Biochemist: A leucine on a helix of Pyrin domain containing 1, from Boreoeutheria, meets both the framework and CDR3 of this nanobody.

The target sequence is: IGRKREAILKVLENLTPEELKKFKMKLGTVPLREGFERIPRGALGQLDIVDLTDQLVASYYEDYAVEFVVAVLLDMGMLEEAAQLPRAAR

The starting nanobody is: DVQLVESGGGLVQPGGSLRLSCAASGFTGSIYAMGWFRQAPGKEREFIGAIRWSGGITYYAVSEKGRFTISRDNSKNTLYLQMNSLRPEDTAVYYCAANLSSSGSGSADDLELYWGQGTLVTVSS

In silico complex, binder last:
């Protein structure tokens, strides 16, 4: 059940520092599903990957958080990672 | 066997346009996402853009700033790349990639990444 949170954390753990910076930037621009609100830029600040994972799950809940992280990874061209995340979340 | 077959490459003059196609076949599930990449001689493979198959939402590398458009034909399992205002620096082998689900439901359980063999685009006078 908590596998979705752990799958998100594992993907973020494997990002380089440059990729993580881009990931945080793209959280502000990748389209969101209607009914959800953007995490404010100020809340992202200097979050480490554990706190970022928790923020994503808190804001978007486990099922949509996975889907949204996949969308961000696709926007970054990280197709392999985008494919691996849903598999790991099962 | 799964196949991604790119077509539409060729020689074009600067300022010209080309449309690339990538047809996916030989899979038992559905398409999760597809994308375009390119690799110029002596350079690393570069992301161009992607489409999430369900819903058709497109994503683009910042560097492609409106010259390239990704679209799909769901009934033909085919991805397209429309390239306009081509320049000599767009010369590259263009690759299609796909995340395919083997379950048939669009579920994420059995996503695998597949690559096409590439199609050459040469932009030269």
């Amino acid at each position: 059940i908590g596998r979705k949170r752990e799958a998100i954390l594992k993907v973020l753990e494997n990002l380089t520092p440059e990729e993580l910076k881009k990931f945080k930037m793209k959280l502000g621009t990748v389209p969101l599903r209607e009914g959800f609100e953007r995490i404010p830029r100020g809340a992202l600040g200097q979050l480490d990957i554990v706190d970022l994972t928790d923020q994503l799950v808190a804001s978007y809940y486990e099922d949509y958080a996975v889907e949204f992280v996949v969308a961000v990874l696709l926007d970054m061209g990280m197709l392999e990672e985008a494919a691996q995340l849903p598999r790991a979340a099962r | 066997d799964v196949q991604l077959v790119e077509s539409g490459g060729g020689l074009v003059q600067p300022g010209g346009s080309l449309r690339l196609s990538c047809a996916a076949s030989g899979f038992t599930g559905s398409i999760y996402a597809m994308g375009w990449f390119r690799q110029a001689p002596g350079k690393e493979r570069e992301f161009i853009g992607a489409i999430r198959w369900s819903g058709g939402i497109t994503y683009y590398a910042v560097s492609e700033k409106g010259r390239f458009t990704i679209s799909r034909d769901n009934s033909k399992n085919t991805l397209y790349l429309q390239m306009n205002s081509l320049r000599p620096e767009d010369t590259a082998v263009y690759y299609c990639a796909a995340n395919l689900s083997s379950s048939g439901s669009g579920s994420a359980d059995d996503l695998e990444l597949y690559w096409g063999q590439g199609t050459l685009v040469t932009v030269s006078s």

Structural biologist: That is target Leu79, against binder Phe37 and Leu113, numbering sequentially along each chain rather than by an antibody scheme. All structures and binding effects here are computed predictions, not laboratory measurements.

Biochemist: What does the binder mutation D109S do?

Structural biologist: Asp109 in CDR3 forms a salt bridge with target Arg90. Replacing it is predicted to be neutral, so the parent sequence, our best so far, stays. The pose shifts, serine only grazes target Pro86, Arg87 and Arg90, and binder Tyr59 leaves target Ala71 and Leu74. The bridge seems dispensable.

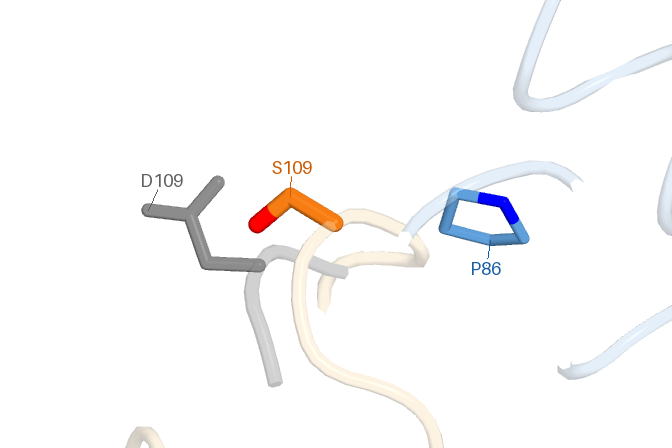
D109S near target Pro86, with the old binder laid onto the new pose, the old side chain gray, the new orange and the target blue. Throughout, dashed lines are the polar contacts of just the one model drawn; only those that persist from model to model count as bonds in the text.

Biochemist: And G55D, in CDR2?

Structural biologist: Gly55 has no stable contact with the target. This candidate is predicted to bind more tightly and becomes the parent sequence. Aspartate makes no lasting contact either, so the contacts leave the gain unexplained.

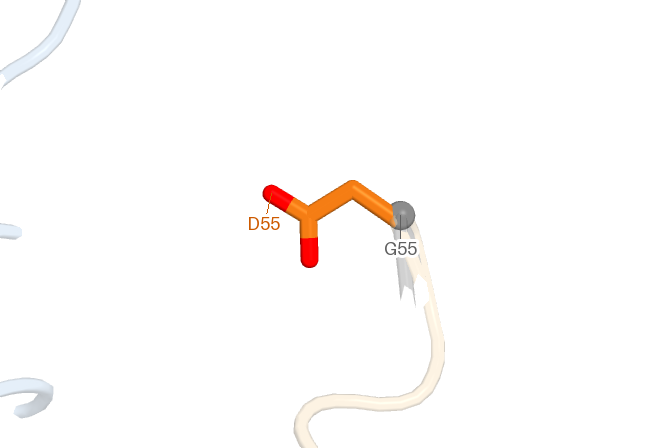
G55D, with no target residue close enough to draw.

Biochemist: What about R52L in the same loop?

Structural biologist: Arg52, initially against target Leu74, now just brushes target Ala71. The modelled interface deteriorates sharply, and the candidate has no reliable pose. Arginine may support the loop's shape, though its slight contact cannot tell us.

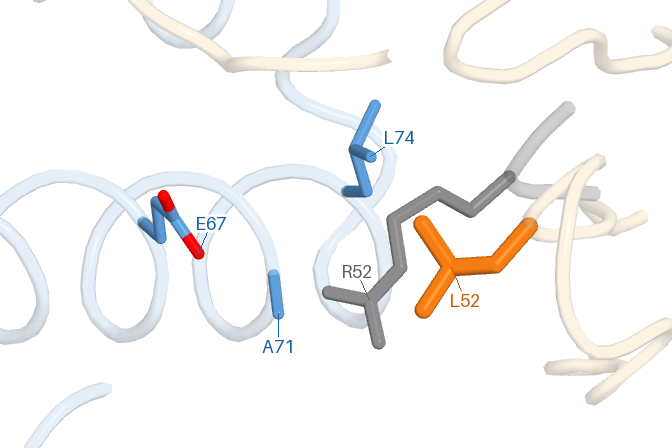
R52L with target Glu67, Ala71 and Leu74.

Biochemist: How does S105D fare?

Structural biologist: Ser105 in CDR3 has no regular partner on the target. Predicted binding is essentially unchanged, and serine stays. Aspartate finds no partner either, which probably explains the indifference.

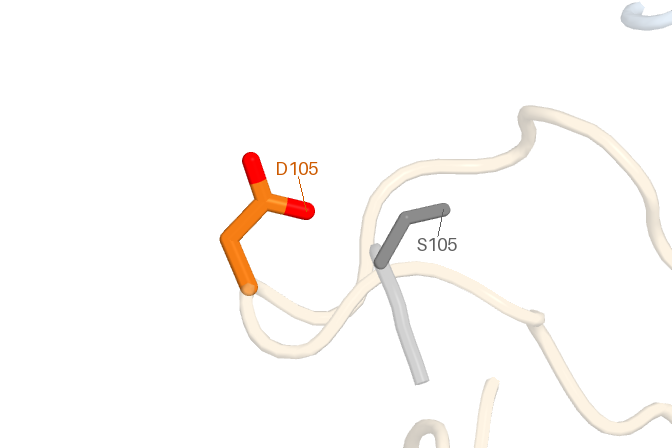
S105D, with the old binder laid onto the new pose and no target residue within drawing range.

Biochemist: G35A adds a methyl group in CDR1. What follows?

Structural biologist: Gly35 scarcely reaches target Leu79. The mutation is predicted to be beneficial and joins G55D in the parent sequence. Ala35 rests against that leucine, as does binder Asn99, while binder Ile57 gains target Pro31. The methyl plausibly fills a small nonpolar gap.

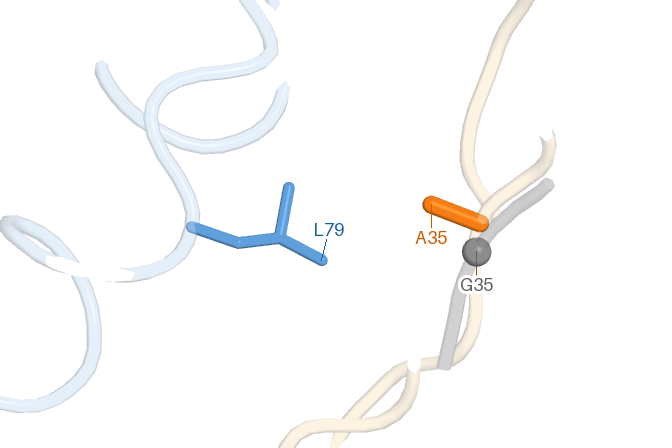
G35A beside target Leu79.

Biochemist: What happens with N99E?

Structural biologist: Asn99 in CDR3 lies against target Leu79 and hydrogen-bonds to its backbone. The candidate is predicted to bind much more weakly and is dropped. Glutamate meets target Ala83 instead. Binder Tyr32 moves from target Val70 to Ala82 and Ala83, while binder Ala33 and Ile57 lose target Leu74 and Pro31, respectively. A charge probably suits this nonpolar patch poorly.

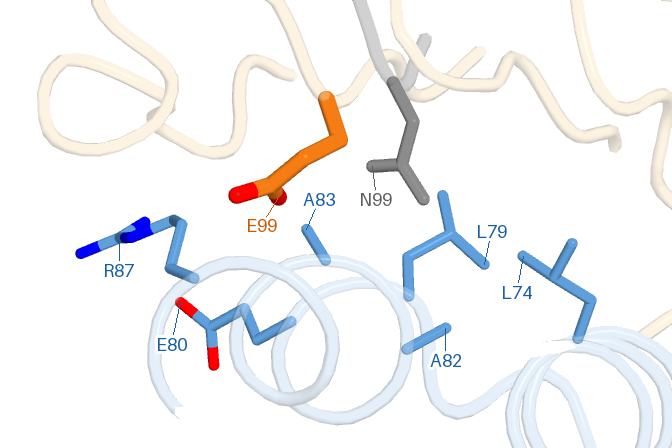
N99E with target Leu74, Leu79, Glu80, Ala82, Ala83 and Arg87.

Biochemist: And I57Y?

Structural biologist: Ile57 in CDR2 leans on target Pro31. Tyrosine is predicted to be strongly deleterious, so isoleucine remains. No convincing pose emerges; perhaps the ring is too bulky there.

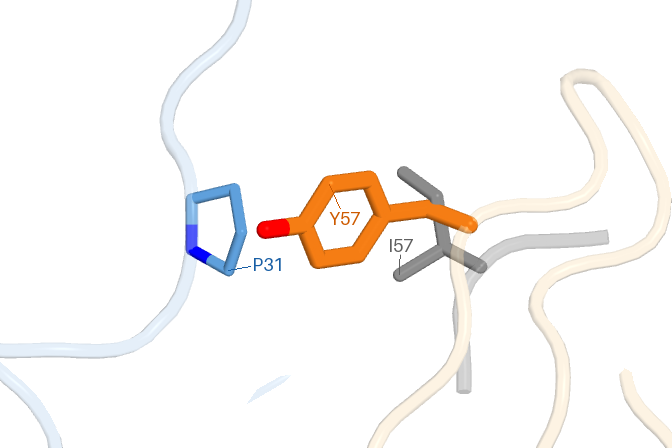
I57Y beside target Pro31.

Biochemist: What does Y59N change?

Structural biologist: Tyr59 in CDR2 covers target Leu74 and Asp75. The modelled interface deteriorates, and the parent sequence stands. Asparagine keeps target Asp75 and hydrogen-bonds to its backbone, but loses Leu74. Binder Ile57 and Ala108 also release target Pro31 and Pro86. The new bond apparently cannot repay the lost packing in this pose.

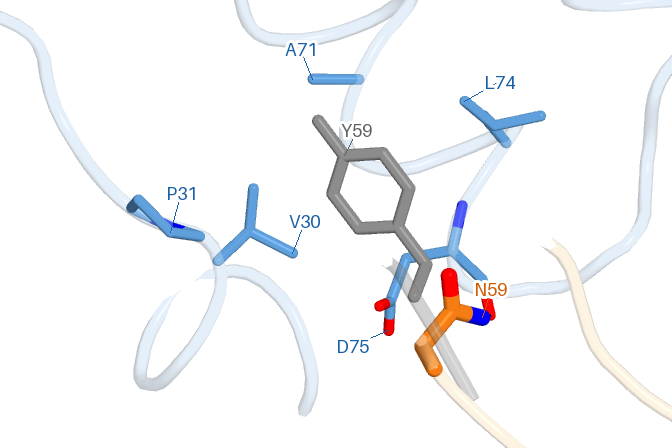
Y59N with target Val30, Pro31, Ala71, Leu74 and Asp75.

Biochemist: How about Y59K?

Structural biologist: It removes the same ring from target Leu74 and Asp75. Predicted binding is about level, so tyrosine stays. The nanobody adopts a different pose, with lysine against target Leu79 and Glu80, forming a salt bridge to the latter. That may compensate, but it does not show that lysine fits the original arrangement.

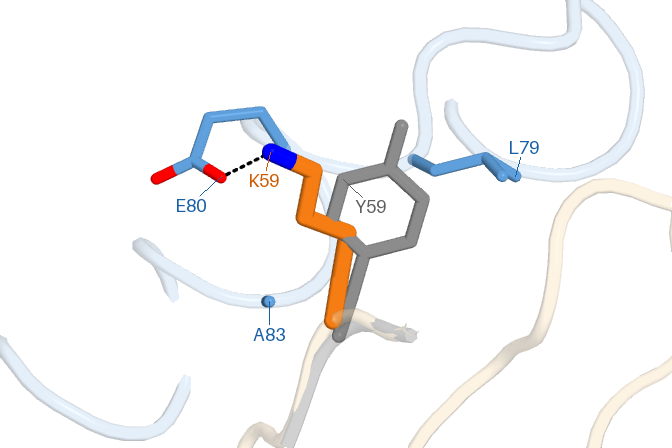
Y59K with target Leu79, Glu80 and Ala83, the old binder laid onto the new pose.

Biochemist: What comes of R52P?

Structural biologist: Arg52 still only skims target Ala71. With proline, the nanobody is predicted to bind far more weakly and cannot be placed with confidence, so arginine is retained. Proline restricts the backbone, but leucine fares similarly, suggesting that losing arginine is the shared cause.

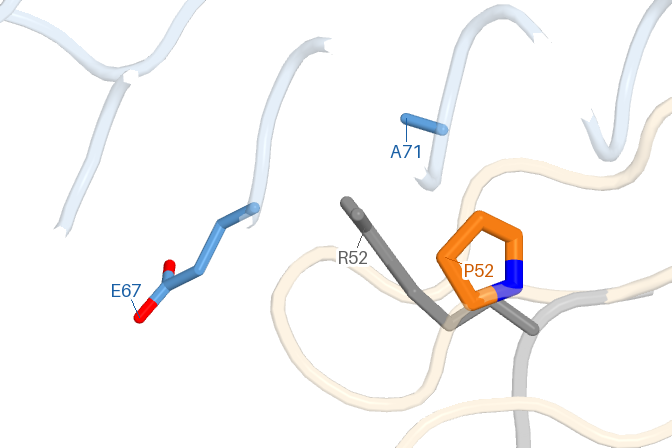
R52P with target Glu67 and Ala71.

Biochemist: And N99L?

Structural biologist: This gives up Asn99's packing and backbone hydrogen bond with target Leu79. The modelled interface improves, and the mutation enters the parent sequence. Leucine lightly touches target Leu74, Leu79, Ala82 and Ala83, while binder Ala35 and Ala108 lose their packing against target Leu79 and Pro86. Contacts alone hardly explain the gain. Considering glutamate too, I infer that this environment prefers a side chain that sheds water easily.

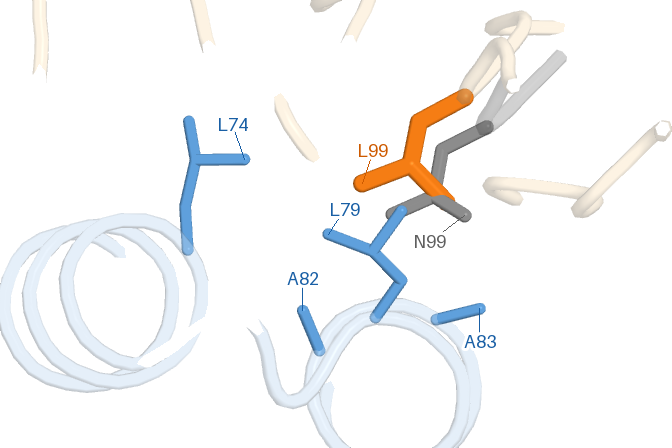
N99L with target Leu74, Leu79, Ala82 and Ala83.

Biochemist: What does A108Y do in CDR3?

Structural biologist: Ala108 now only grazes target Pro86. The mutation is predicted to be neutral and is not kept. Tyrosine lies against target Glu67 and Pro86 and hydrogen-bonds to the Glu67 backbone. These contacts may merely offset the cost of immobilizing a larger side chain.

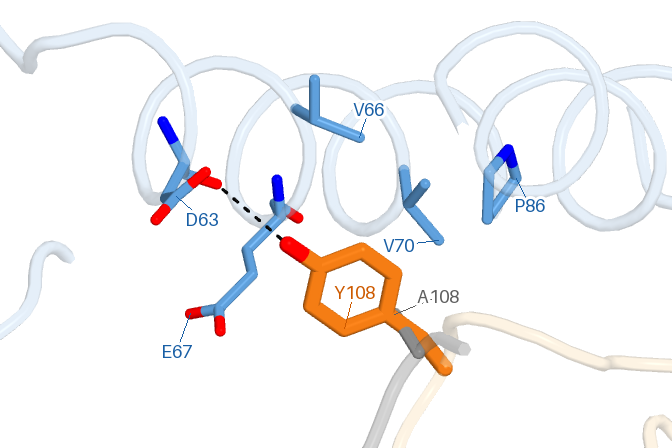
A108Y with target Asp63, Val66, Glu67, Val70 and Pro86.

Biochemist: And L113V?

Structural biologist: Leu113 in CDR3 sits against target Leu79 and Glu80. The modelled interface holds steady, leaving the parent sequence unchanged. Valine keeps both partners, and binder Phe47 picks up target Asp75. A shorter hydrophobic side chain seems sufficient.

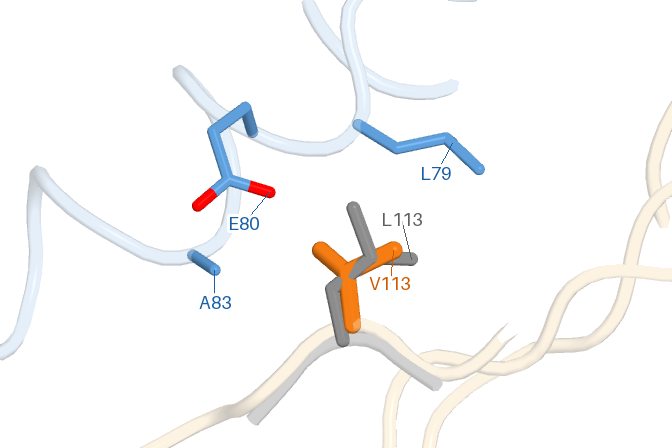
L113V with target Leu79, Glu80 and Ala83.

Biochemist: What about a positive charge, A108R?

Structural biologist: Again we start from alanine's faint contact with target Pro86. This candidate is predicted to bind about as tightly and is not adopted. Arginine reaches target Glu67 and Pro86 and hydrogen-bonds to the backbone of target Asp63, while binder Phe47 gains target Asp75. No salt bridge appears despite the acidic neighbors, perhaps limiting any benefit.

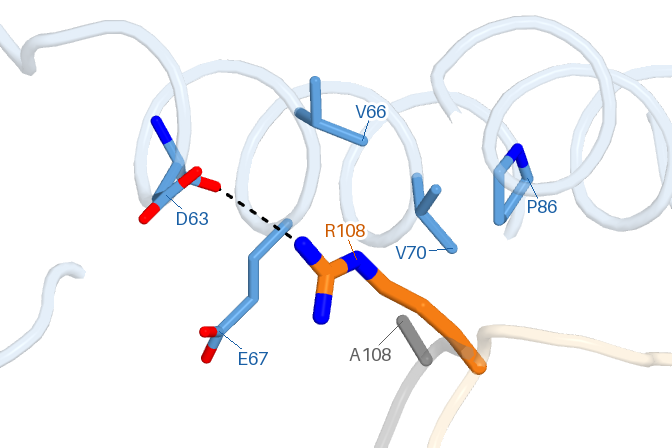
A108R with target Asp63, Val66, Glu67, Val70 and Pro86.

Biochemist: And a negative one, A108D?

Structural biologist: Swapping that alanine beside target Pro86 for aspartate is predicted to be neutral, so alanine stays. Aspartate only brushes target Glu67 and Pro86. Tolerance of either charge and a ring suggests a peripheral position.

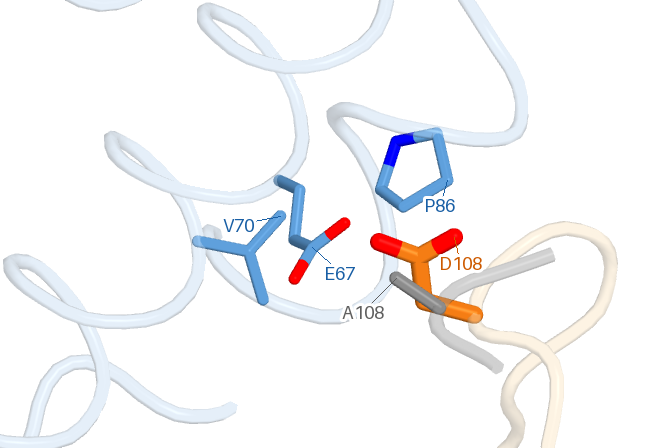
A108D with target Glu67, Val70 and Pro86.

Biochemist: How does Y59H compare?

Structural biologist: Tyr59 still rests on target Leu74 and Asp75. Predicted binding hardly changes, and tyrosine remains. Histidine preserves both contacts and hydrogen-bonds to Asp75, while binder Leu111 gains target Pro86. Its ring probably supplies packing that asparagine cannot.

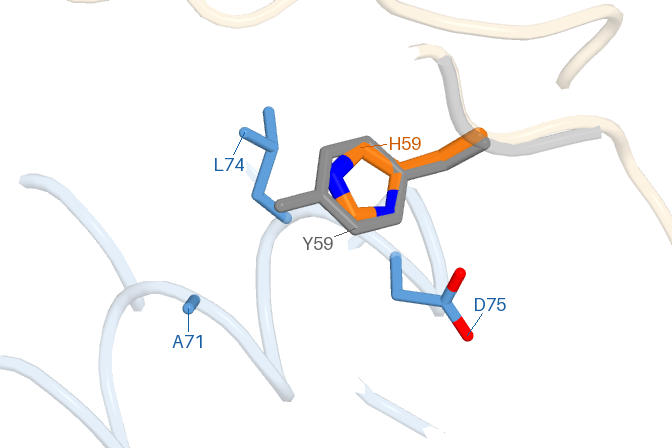
Y59H with target Ala71, Leu74 and Asp75.

Biochemist: Which design comes out best overall?

Structural biologist: The one carrying G35A/G55D/N99L. It is predicted to bind far more tightly than the start, with a confidently modelled interface.

Its sequence is: DVQLVESGGGLVQPGGSLRLSCAASGFTGSIYAMAWFRQAPGKEREFIGAIRWSDGITYYAVSEKGRFTISRDNSKNTLYLQMNSLRPEDTAVYYCAALLSSSGSGSADDLELYWGQGTLVTVSS

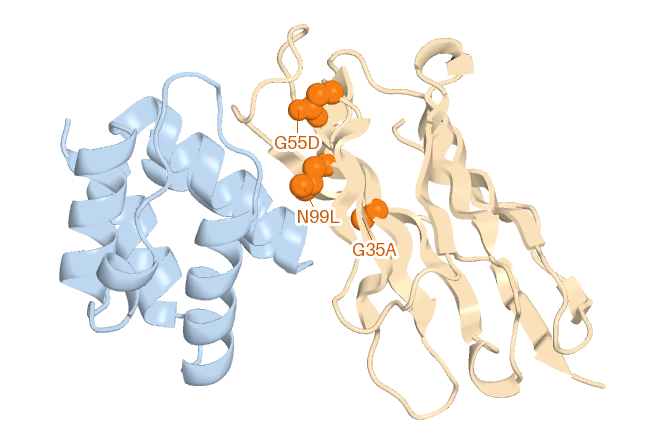
The final complex, with the target pale blue, the binder pale orange and side chains differing from the start as orange spheres.

Biochemist: So what does this target want from a binder?

Structural biologist: The predictions favor nonpolar coverage of target Leu74 and Leu79. Binder Ala33, Ala50 and Tyr59 cover the former, and Phe37 and Leu113 the latter. Around them, binder Tyr32 meets target Val70, Phe47 meets target Met76 and Gly77, and Ile57 meets target Pro31. Binder Leu111 rests on target Ala83 and makes a backbone hydrogen bond with target Arg87.

On the binder, they favor alanine at 35, leucine at 99, leucine or valine at 113, and a ring at 59 for this pose. They also favor Asp55 and Arg52, for reasons the contacts leave open. Extra contacts at 108 bring no predicted gain, and 105 and 109 tolerate the mutations tried. They argue against glutamate at 99, tyrosine at 57, asparagine at 59, and leucine or proline at 52.